Designing a minibinder against a Flavobacterium lipocalin-like protein

This site mixes exposed aromatic and aliphatic side chains with lysines and acidic residues, spread over several strands and their neighbouring loops. A binder has to cover the nonpolar patches while leaving the charged groups a partner or access to water. The target is a lipocalin-like domain-containing protein from Flavobacterium, and the binder has 87 residues. All structures here are predicted, and every binding outcome is computed from them, not measured.

Target sequence: MKKTFFIIIHCLLANFLFCQEVESVYKFKKVKKQTYKNSKTSYFEKELDSLVLYKNGEFYRQMSYVQFDNFGFEEQKGEWRIENGILYLNIISKKEDFEKENWIKYTGEIKYLIKRKKVIPIESFNTYATRNLKLVE

Starting binder: QVNVDDADSITDDQLDIIVSAVLPPRLAKEYGEPVDIDDVDIELLNVKDVPEVGNYPPNSLVLEYTYDGVTRYLVLSKRMLRFLLSD

The predicted pose of the binder on its target:
């Protein structure tokens, strides 16, 4: 009984240590079905820009798209801070599609203007940030 | 939770989503006009079984498509597949 209770507590603590607590999530998602003129052929375009801010000051960002004959996937992580109504992202590493399964060191920056229900990109360095991201939770 | 680890784990409905996202624009660009997907022979394979595409992560999938007597390959990462199939 005492060992089982102790094990349960350690498993719960381990879950806390491995599960980063989320401060907020911002997301842009677009899905559009396209049909060629004079054809039964259709296709869709999809875009996702998803930003997770963790309470420990870290962030995770995914940028993914399929548009016409192009597609891409990139994950980013690093540190965030807020100063004077501006959200700053400092990118420290990234993982691109088909790269090795490891994060690579990378330097980049994004600034967002903070609004009540969204963040608006105002400046970026060494990365793309073109979409307003809506607050999810 | 979408399982994309193996070509056999992809359902026919999921394959339709993947195909409709990536093939029509590629074929339209190649042939100069829209291509009816019904005229394309399509198979999803594990990357380990397709030496023609070279070195990729072991659980990448390969879309093999044949049209007008020409067979082509498109490698799809696990992350891209999850993106294409996510709601």
């Amino acid at each position: 009984m005492k060992k089982t209770f102790f094990i349960i507590i350690h498993c719960l603590l381990a879950n806390f240590l491995f599960c980063q607590e989320v401060e907020s999530v911002y997301k842009f998602k677009k899905v559009k079905k396209q049909t060629y003129k004079n054809s039964k052929t259709s296709y869709f375009e999809k875009e996702l820009d998803s930003l997770v801010l963790y309470k420990n000051g870290e962030f995770y960002r995914q940028m993914s798209y399929v548009q016409f004959d192009n597609f891409g996937f990139e994950e980013q992580k690093g540190e965030w801070r807020i100063e004077n109504g501006i959200l700053y992202l400092n990118i420290i590493s990234k993982k691109e599609d088909f790269e090795k399964e490891n994060w690579i060191k990378y330097t980049g920056e994004i600034k967002y203007l903070i609004k009540r229900k969204k963040v608006i990109p105002i400046e970026s360095f060494n990365t793309y940030a073109t979409r307003n991201l809506k607050l999810v939770e | 939770q979408v399982n994309v680890d193996d070509a056999d784990s992809i359902t026919d409905d999921q394959l339709d989503i993947i195909v409709s996202a990536v093939l029509p624009p590629r074929l339209a660009k190649e042939y100069g006009e829209p291509v009816d997907i019904d005229d394309v022979d399509i198979e999803l394979l594990n990357v380990k079984d397709v030496p023609e595409v070279g070195n990729y992560p072991p659980n990448s999938l390969v879309l093999e498509y044949t049209y007008d007597g020409v067979t082509r390959y498109l490698v799809l990462s696990k992350r891209m597949l999850r993106f294409l199939l996510s709601d």

At the start, the binder's first helix lies along the target's Tyr43, Phe44 and Asp69. Its second helix meets the target's strands around Val66 and Phe73, and its third strand reaches the target's Phe71 and Phe98. Below, mutated residues always belong to the binder and their contact partners to the target. Each mutant is made from, and compared with, the best design so far.

The first mutant changes Ala21 to Glu, Ala28 to Tyr and Lys29 to Asn, all in the first helix. Ala21 touches Phe44 and Val66, Ala28 touches Tyr36, and Lys29 forms a salt bridge with Asp69. The result is a predicted loss, with no reliable placement of the binder. Putting a carboxylate against nonpolar residues and removing a salt bridge could each be costly.

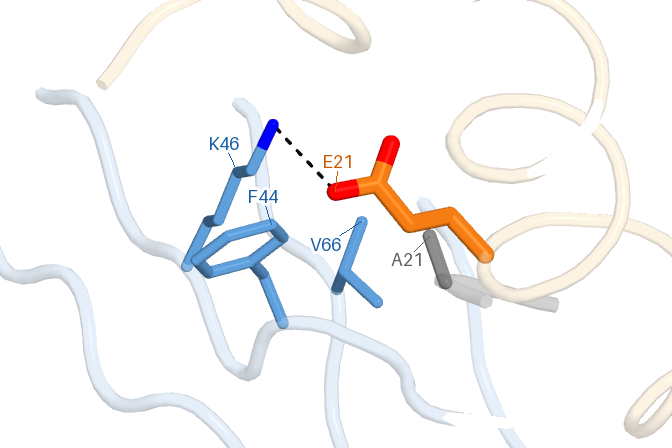
Ala21 to Glu near the target's Phe44, Lys46 and Val66, with the old side chain gray, the new one orange and target residues blue. The close-ups each come from a single predicted structure, whose polar contacts are dashed; the discussion ignores those that don't recur across predictions.

Next come Arg26 to Lys, Arg79 to His and Met80 to Leu. Arg26 hydrogen-bonds to the Asp69 backbone and touches Phe71. In the second helix, Arg79 lies against Phe73 and Lys95 and pairs with Glu75, while Met80 covers Phe71 and Gly72. Predicted binding falls sharply, and the binding mode is uncertain. Histidine, shorter and mostly neutral, would probably forfeit the Glu75 salt bridge, though it is not tested alone.

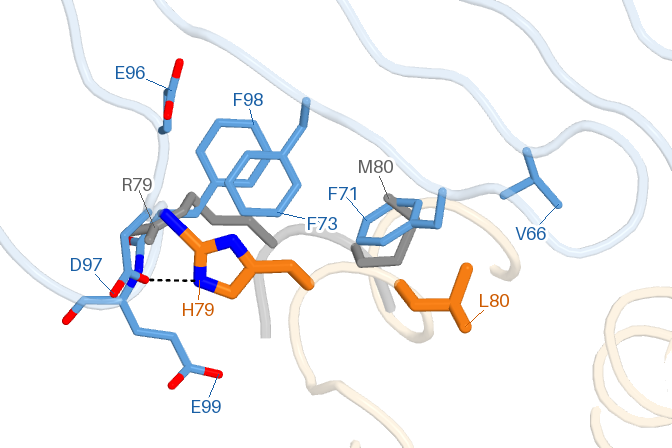
Arg79 to His and Met80 to Leu, with the target's Phe71, Phe73, Asp97 and Phe98.

Phe83 to Gln is paired with Leu84 to Ile in the second helix. Phe83 sits among Lys46, Glu47, Leu48, Ser64, Tyr65 and Phe73, and its backbone hydrogen-bonds to Lys46. Leu84 touches Val66. The pair brings a large predicted loss and no dependable model of the complex. Replacing such an enclosed ring with a polar amide is the likelier cause.

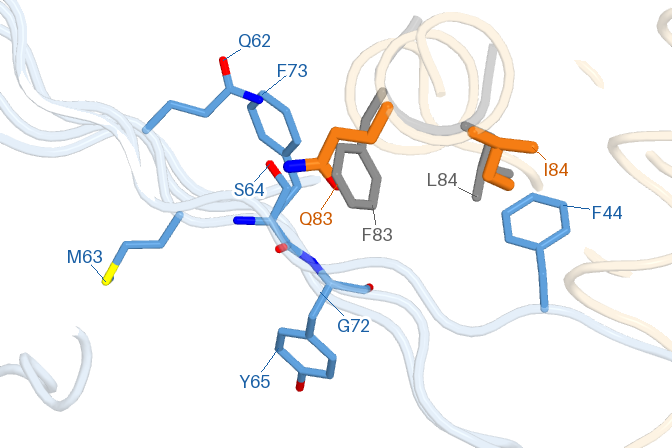
Phe83 to Gln and Leu84 to Ile, overlaid on the earlier pose near the target's Phe44, Ser64, Tyr65 and Phe73.

Another mutant combines Ala28 to Leu, Val75 to Ala and Phe83 to Met, altering the residues at Tyr36, at Phe98 and in the hollow beside Ser64, respectively. The predicted loss is large, and the pose is unresolved. Methionine is nonpolar but may fill the hollow less well than a flat ring, and shortening residue 75 may add to the cost.

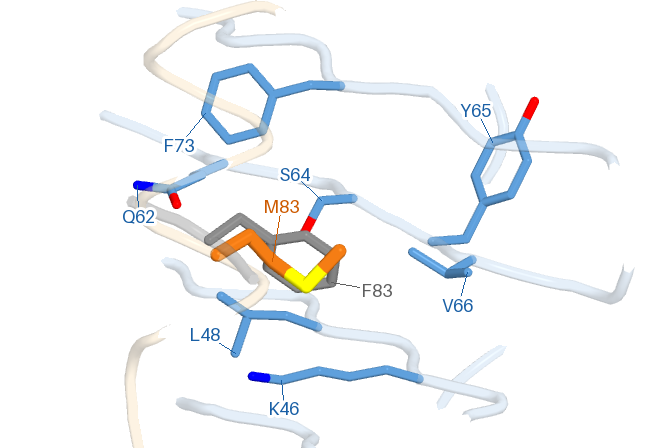
Phe83 to Met among the target's Lys46, Leu48, Ser64, Tyr65 and Phe73.

Arg26 to Leu, made alone, replaces the side chain that reaches Asp69 and Phe71. Predicted binding is essentially unchanged, and the starting design stays in place. Leucine keeps the Phe71 contact and gives up Asp69, while neighbouring contacts rearrange. The arginine's charge and hydrogen bond therefore seem dispensable.

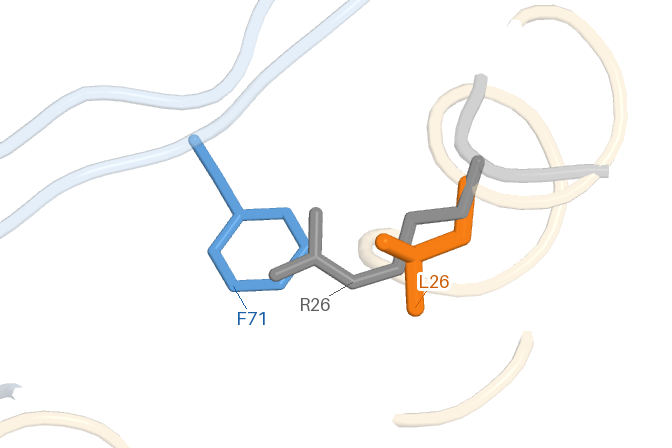
Arg26 to Leu beside the target's Phe71, with the old binder overlaid on the new pose.

Ala21 to Val is tried with Leu84 to Lys and Leu85 to Glu. Ala21 and Leu84 both meet Val66, whereas Leu85 only grazes Lys46. A large predicted loss follows, without a trustworthy pose. A lysine against Val66 may be hard to accommodate, and valine favors a helix less than alanine does, but these effects cannot be separated.

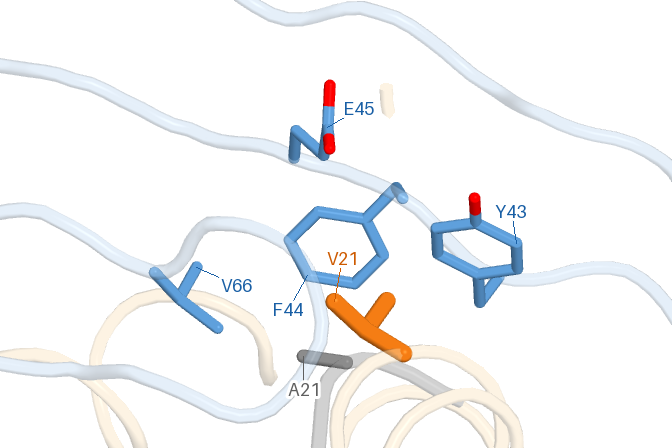
Ala21 to Val, overlaid on the earlier pose near the target's Tyr43, Phe44, Glu45 and Val66.

The next mutations are Asp12 to Pro in the first helix and Pro57 to Val in a loop. Asp12 has no consistent partner, and Pro57 just brushes Phe98. This is a predicted gain, and the mutant becomes the best design so far. Val57 now rests against Phe98, which the binder's Tyr56 leaves. Better nonpolar cover of that ring may help, although Pro12, still away from the target, could act through the binder's fold.

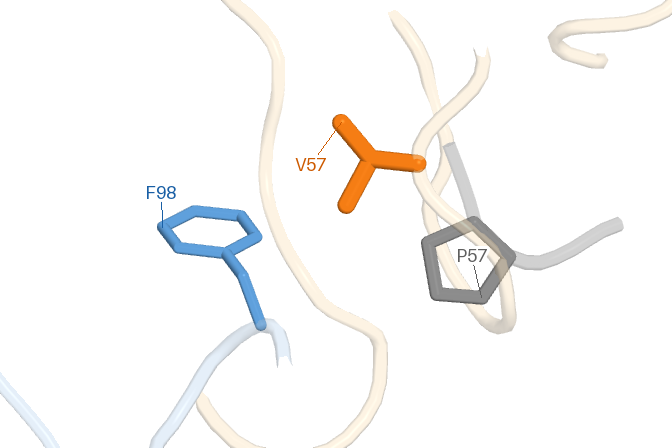
Pro57 to Val beside the target's Phe98, with the old binder overlaid on the new pose.

On this background, Arg26 to His joins Asp36 to Trp and Ser86 to Tyr. Arg26 contacts Asp69, Asp36 lies at the fringe of Lys40 and Thr41, and Ser86 hydrogen-bonds to Lys46. The mutant shows a large predicted loss and cannot be placed with confidence. Since position 26 tolerates leucine, the two bulky loop substitutions are more suspect, perhaps through crowding or a lost bond to Lys46.

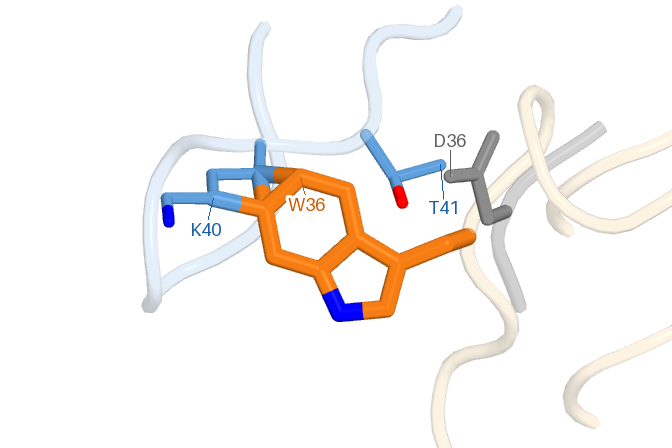
Asp36 to Trp near the target's Lys40 and Thr41.

Leu84 to Ile returns on its own, at the Val66 contact. It yields a predicted gain and is carried forward. Ile84 still touches Val66, which now meets the binder's Phe83 and no longer its Ala21, and the binder's Arg79 adds a salt bridge to Asp97. The different branching may seat the second helix better. The result also points to Gln83 as the problem in the earlier pair.

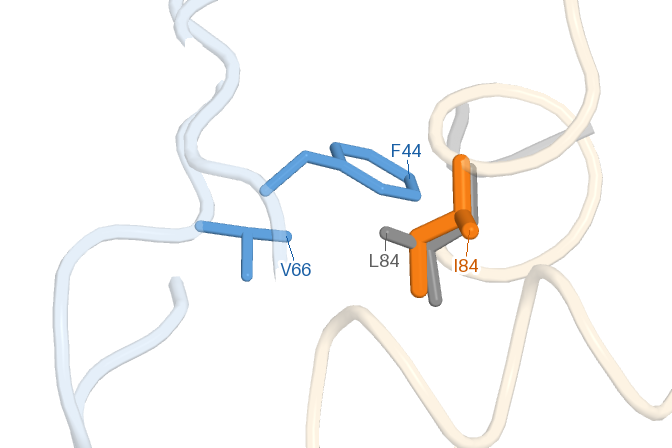
Leu84 to Ile beside the target's Phe44 and Val66.

Ser77 to Ala removes a hydroxyl from the third strand, where the serine hydrogen-bonds to Asp97 and touches Phe98. The predicted loss is large. Ala77 stays against both residues but cannot make the bond, which suggests that this polar link matters in the current arrangement.

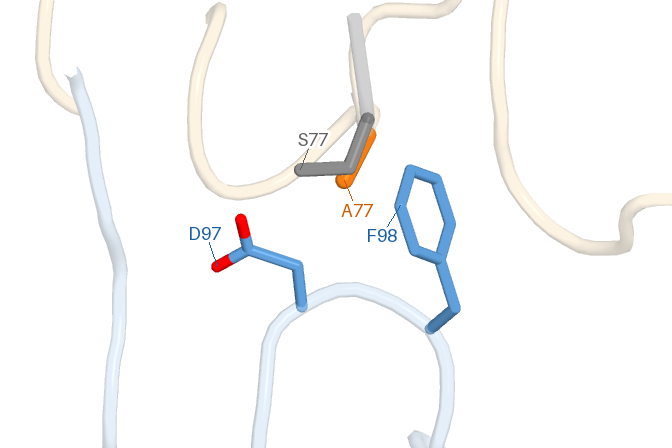
Ser77 to Ala next to the target's Asp97 and Phe98.

Ser77 to Ala is then combined with Ile17 to Arg, at a first-helix position touching Phe44. Again there is a large predicted loss. Arg17 keeps Phe44 but brings its positive charge close to Lys46. Ala77 meets Phe98 and Glu99, and the binder's Leu74 and Leu76 leave Phe71. Repulsion may contribute, but the alanine alone already gives a loss of this kind.

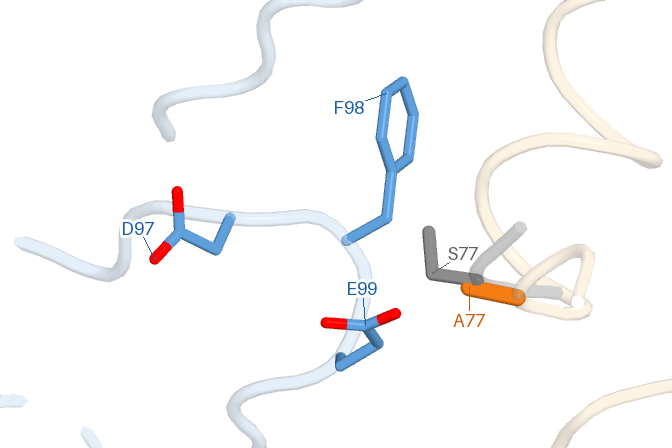
Ser77 to Ala with the target's Asp97, Phe98 and Glu99.

Ile37 to Tyr, Leu76 to Met and Phe83 to Ile come together. Ile37 makes a backbone hydrogen bond with Thr41, Leu76 touches Phe71, and Phe83 occupies its hollow. Predicted binding drops steeply, leaving no credible pose. A short, branched side chain may not reach across the hollow as the ring does, though the other mutations could share the blame.

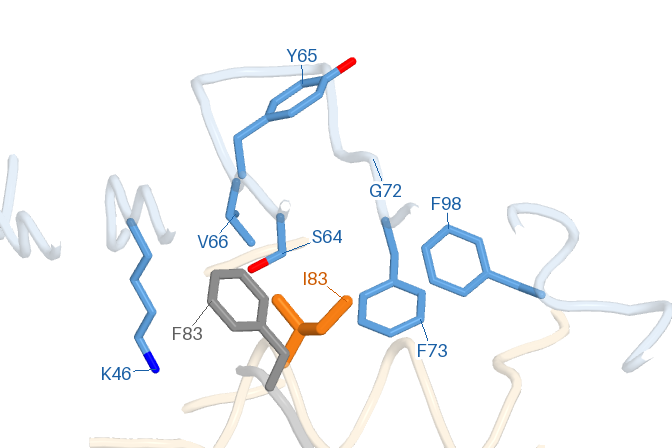
Phe83 to Ile among the target's Lys46, Ser64, Tyr65, Val66 and Phe73.

The following mutant has Ala21 to Phe, Asp41 to Glu and Arg79 to Lys. Ala21 touches Phe44, and Asp41, in the first strand, has no lasting contact. Arg79 pairs with Glu75 and Asp97 and lies near Lys95. The combination is a predicted gain, and all three are kept. Phe21 spreads over Phe44, Glu45, Lys46 and Val66, while the binder's Ile17 leaves Phe44. Lys79 retains Phe73 and the Glu75 salt bridge but drops Asp97, and Glu41 remains outside the interface. The broad nonpolar cover from Phe21, which glutamate and valine could not supply, is a plausible but unisolated cause.

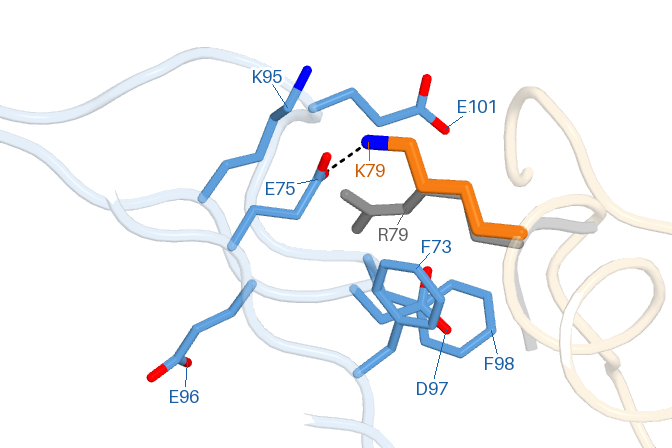
Arg79 to Lys with the target's Phe73, Glu75, Lys95 and Asp97.

Leu76 to Gln and Phe83 to Leu alter the residues at Phe71 and in the hollow. They produce a large predicted loss, and the binder shifts. Gln76 finds no stable partner. Leu83 keeps its backbone bond to Lys46 and touches Ser64, Val66, Phe71 and Phe73, but no longer reaches Glu47, Leu48 or Tyr65. Thinner nonpolar contact at both places probably loosens the fit.

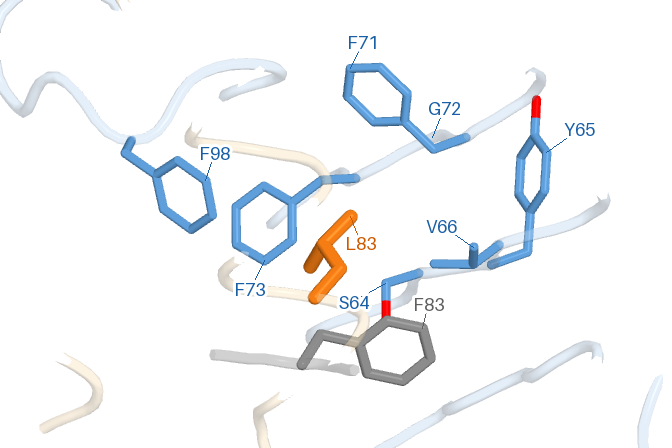
Phe83 to Leu near the target's Ser64, Val66, Phe71 and Phe73.

Arg26 to Ala and Leu74 to Gln accompany Phe83 to Trp. Arg26 and Leu74 both touch Phe71, and Arg26 also bonds to Asp69. The outcome is a predicted loss. Trp83 keeps all of the phenylalanine's partners, whereas Ala26 and Gln74 lose theirs. The hollow seems able to hold a larger ring, so the cost may lie around Phe71, even though the binder's Val22 now touches it.

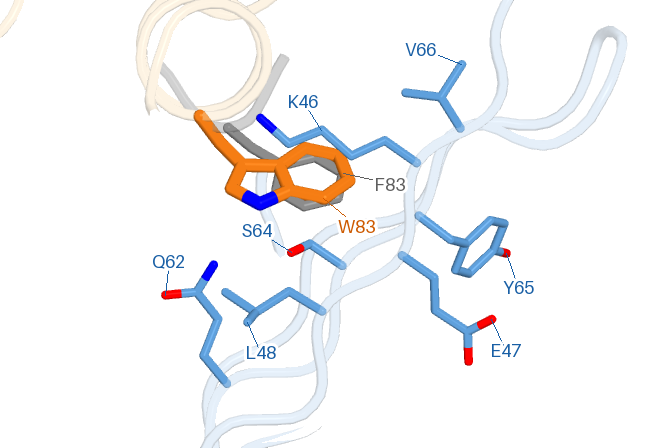
Phe83 to Trp among the target's Lys46, Glu47, Leu48, Ser64 and Tyr65.

Ala28 to Phe, Ser77 to Ala and Met80 to Leu are made together. Ala28 touches Tyr36, Ser77 bonds to Asp97, and Met80 lies along Phe71, Gly72 and Phe73. A predicted gain makes this the best design so far. Phe28 spans Tyr36 and Phe68, Leu80 bridges Phe71 and Phe98, and Ala77 meets Phe98 and Glu99. The binder's Arg26 leaves Asp69 and Phe71. The new nonpolar contacts may offset the missing serine bond, or Lys79 may have changed what position 77 needs. Context appears to matter, since Ala77, Leu80 and larger residues at 28 all featured in earlier predicted losses.

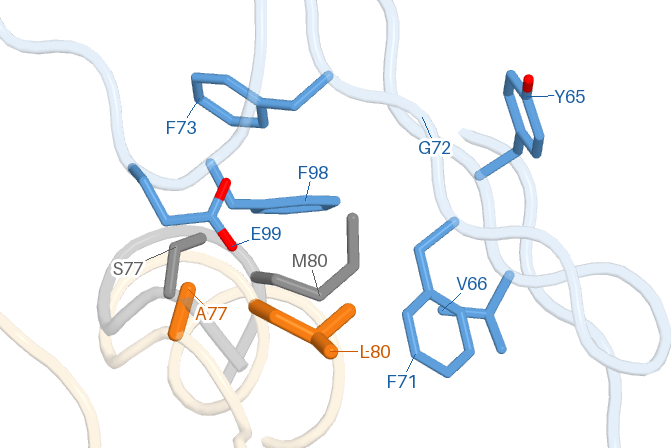
Met80 to Leu and Ser77 to Ala with the target's Phe71, Phe73, Phe98 and Glu99.

Val22 to Ile is paired with Pro34 to Leu. Val22 touches Phe71, and Pro34, in a loop, lies against Tyr36, Ser39 and Thr41. This gives a predicted loss. Both new residues keep the same partners, and the binder's Arg26 even gains a salt bridge to Asp69, so the contacts do not explain the result.

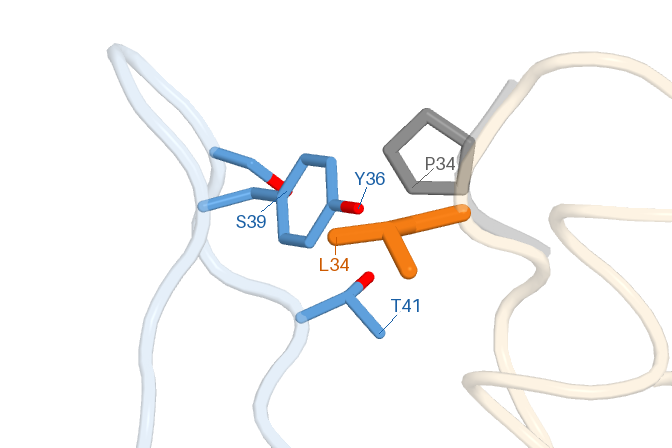
Pro34 to Leu beside the target's Tyr36, Ser39 and Thr41.

The best design overall carries Pro12, Phe21, Phe28, Glu41, Val57, Ala77, Lys79, Leu80 and Ile84. It shows a large predicted gain over the start, with a confidently modelled interface.

Final binder: QVNVDDADSITPDQLDIIVSFVLPPRLFKEYGEPVDIDDVEIELLNVKDVPEVGNYVPNSLVLEYTYDGVTRYLVLAKKLLRFILSD

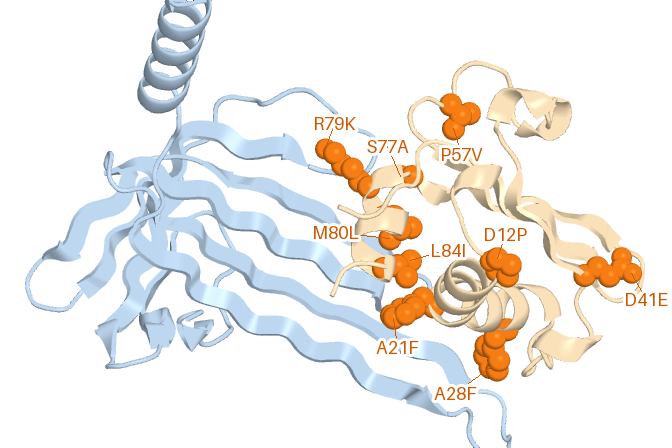
The final complex, with the target pale blue, the binder pale orange and side chains that differ from the start as orange spheres.

The predictions favor a binder that covers this target's exposed rings with nonpolar side chains. The most extensive contact is binder Phe83, in the hollow by the target's Leu48, Ser64 and Tyr65. Every mutant replacing it is a predicted loss, although each carries other mutations. Beside it, isoleucine at 84 is preferred to leucine against the target's Val66, the only gain traced to a single mutation. The favored combinations put phenylalanine at 21 over the target's Phe44, phenylalanine at 28 between its Tyr36 and Phe68, and leucine at 80 between its Phe71 and Phe98. They also keep long, positive side chains at binder positions 29 and 79 for the target's Asp69 and Glu75, and Ser86 for its Lys46, while position 26 need not be charged. The predictions argue against polar or charged replacements facing the target's Val66 and Phe71, against smaller residues at binder position 83, and against removing the Ser77 hydroxyl without reworking the surrounding contacts.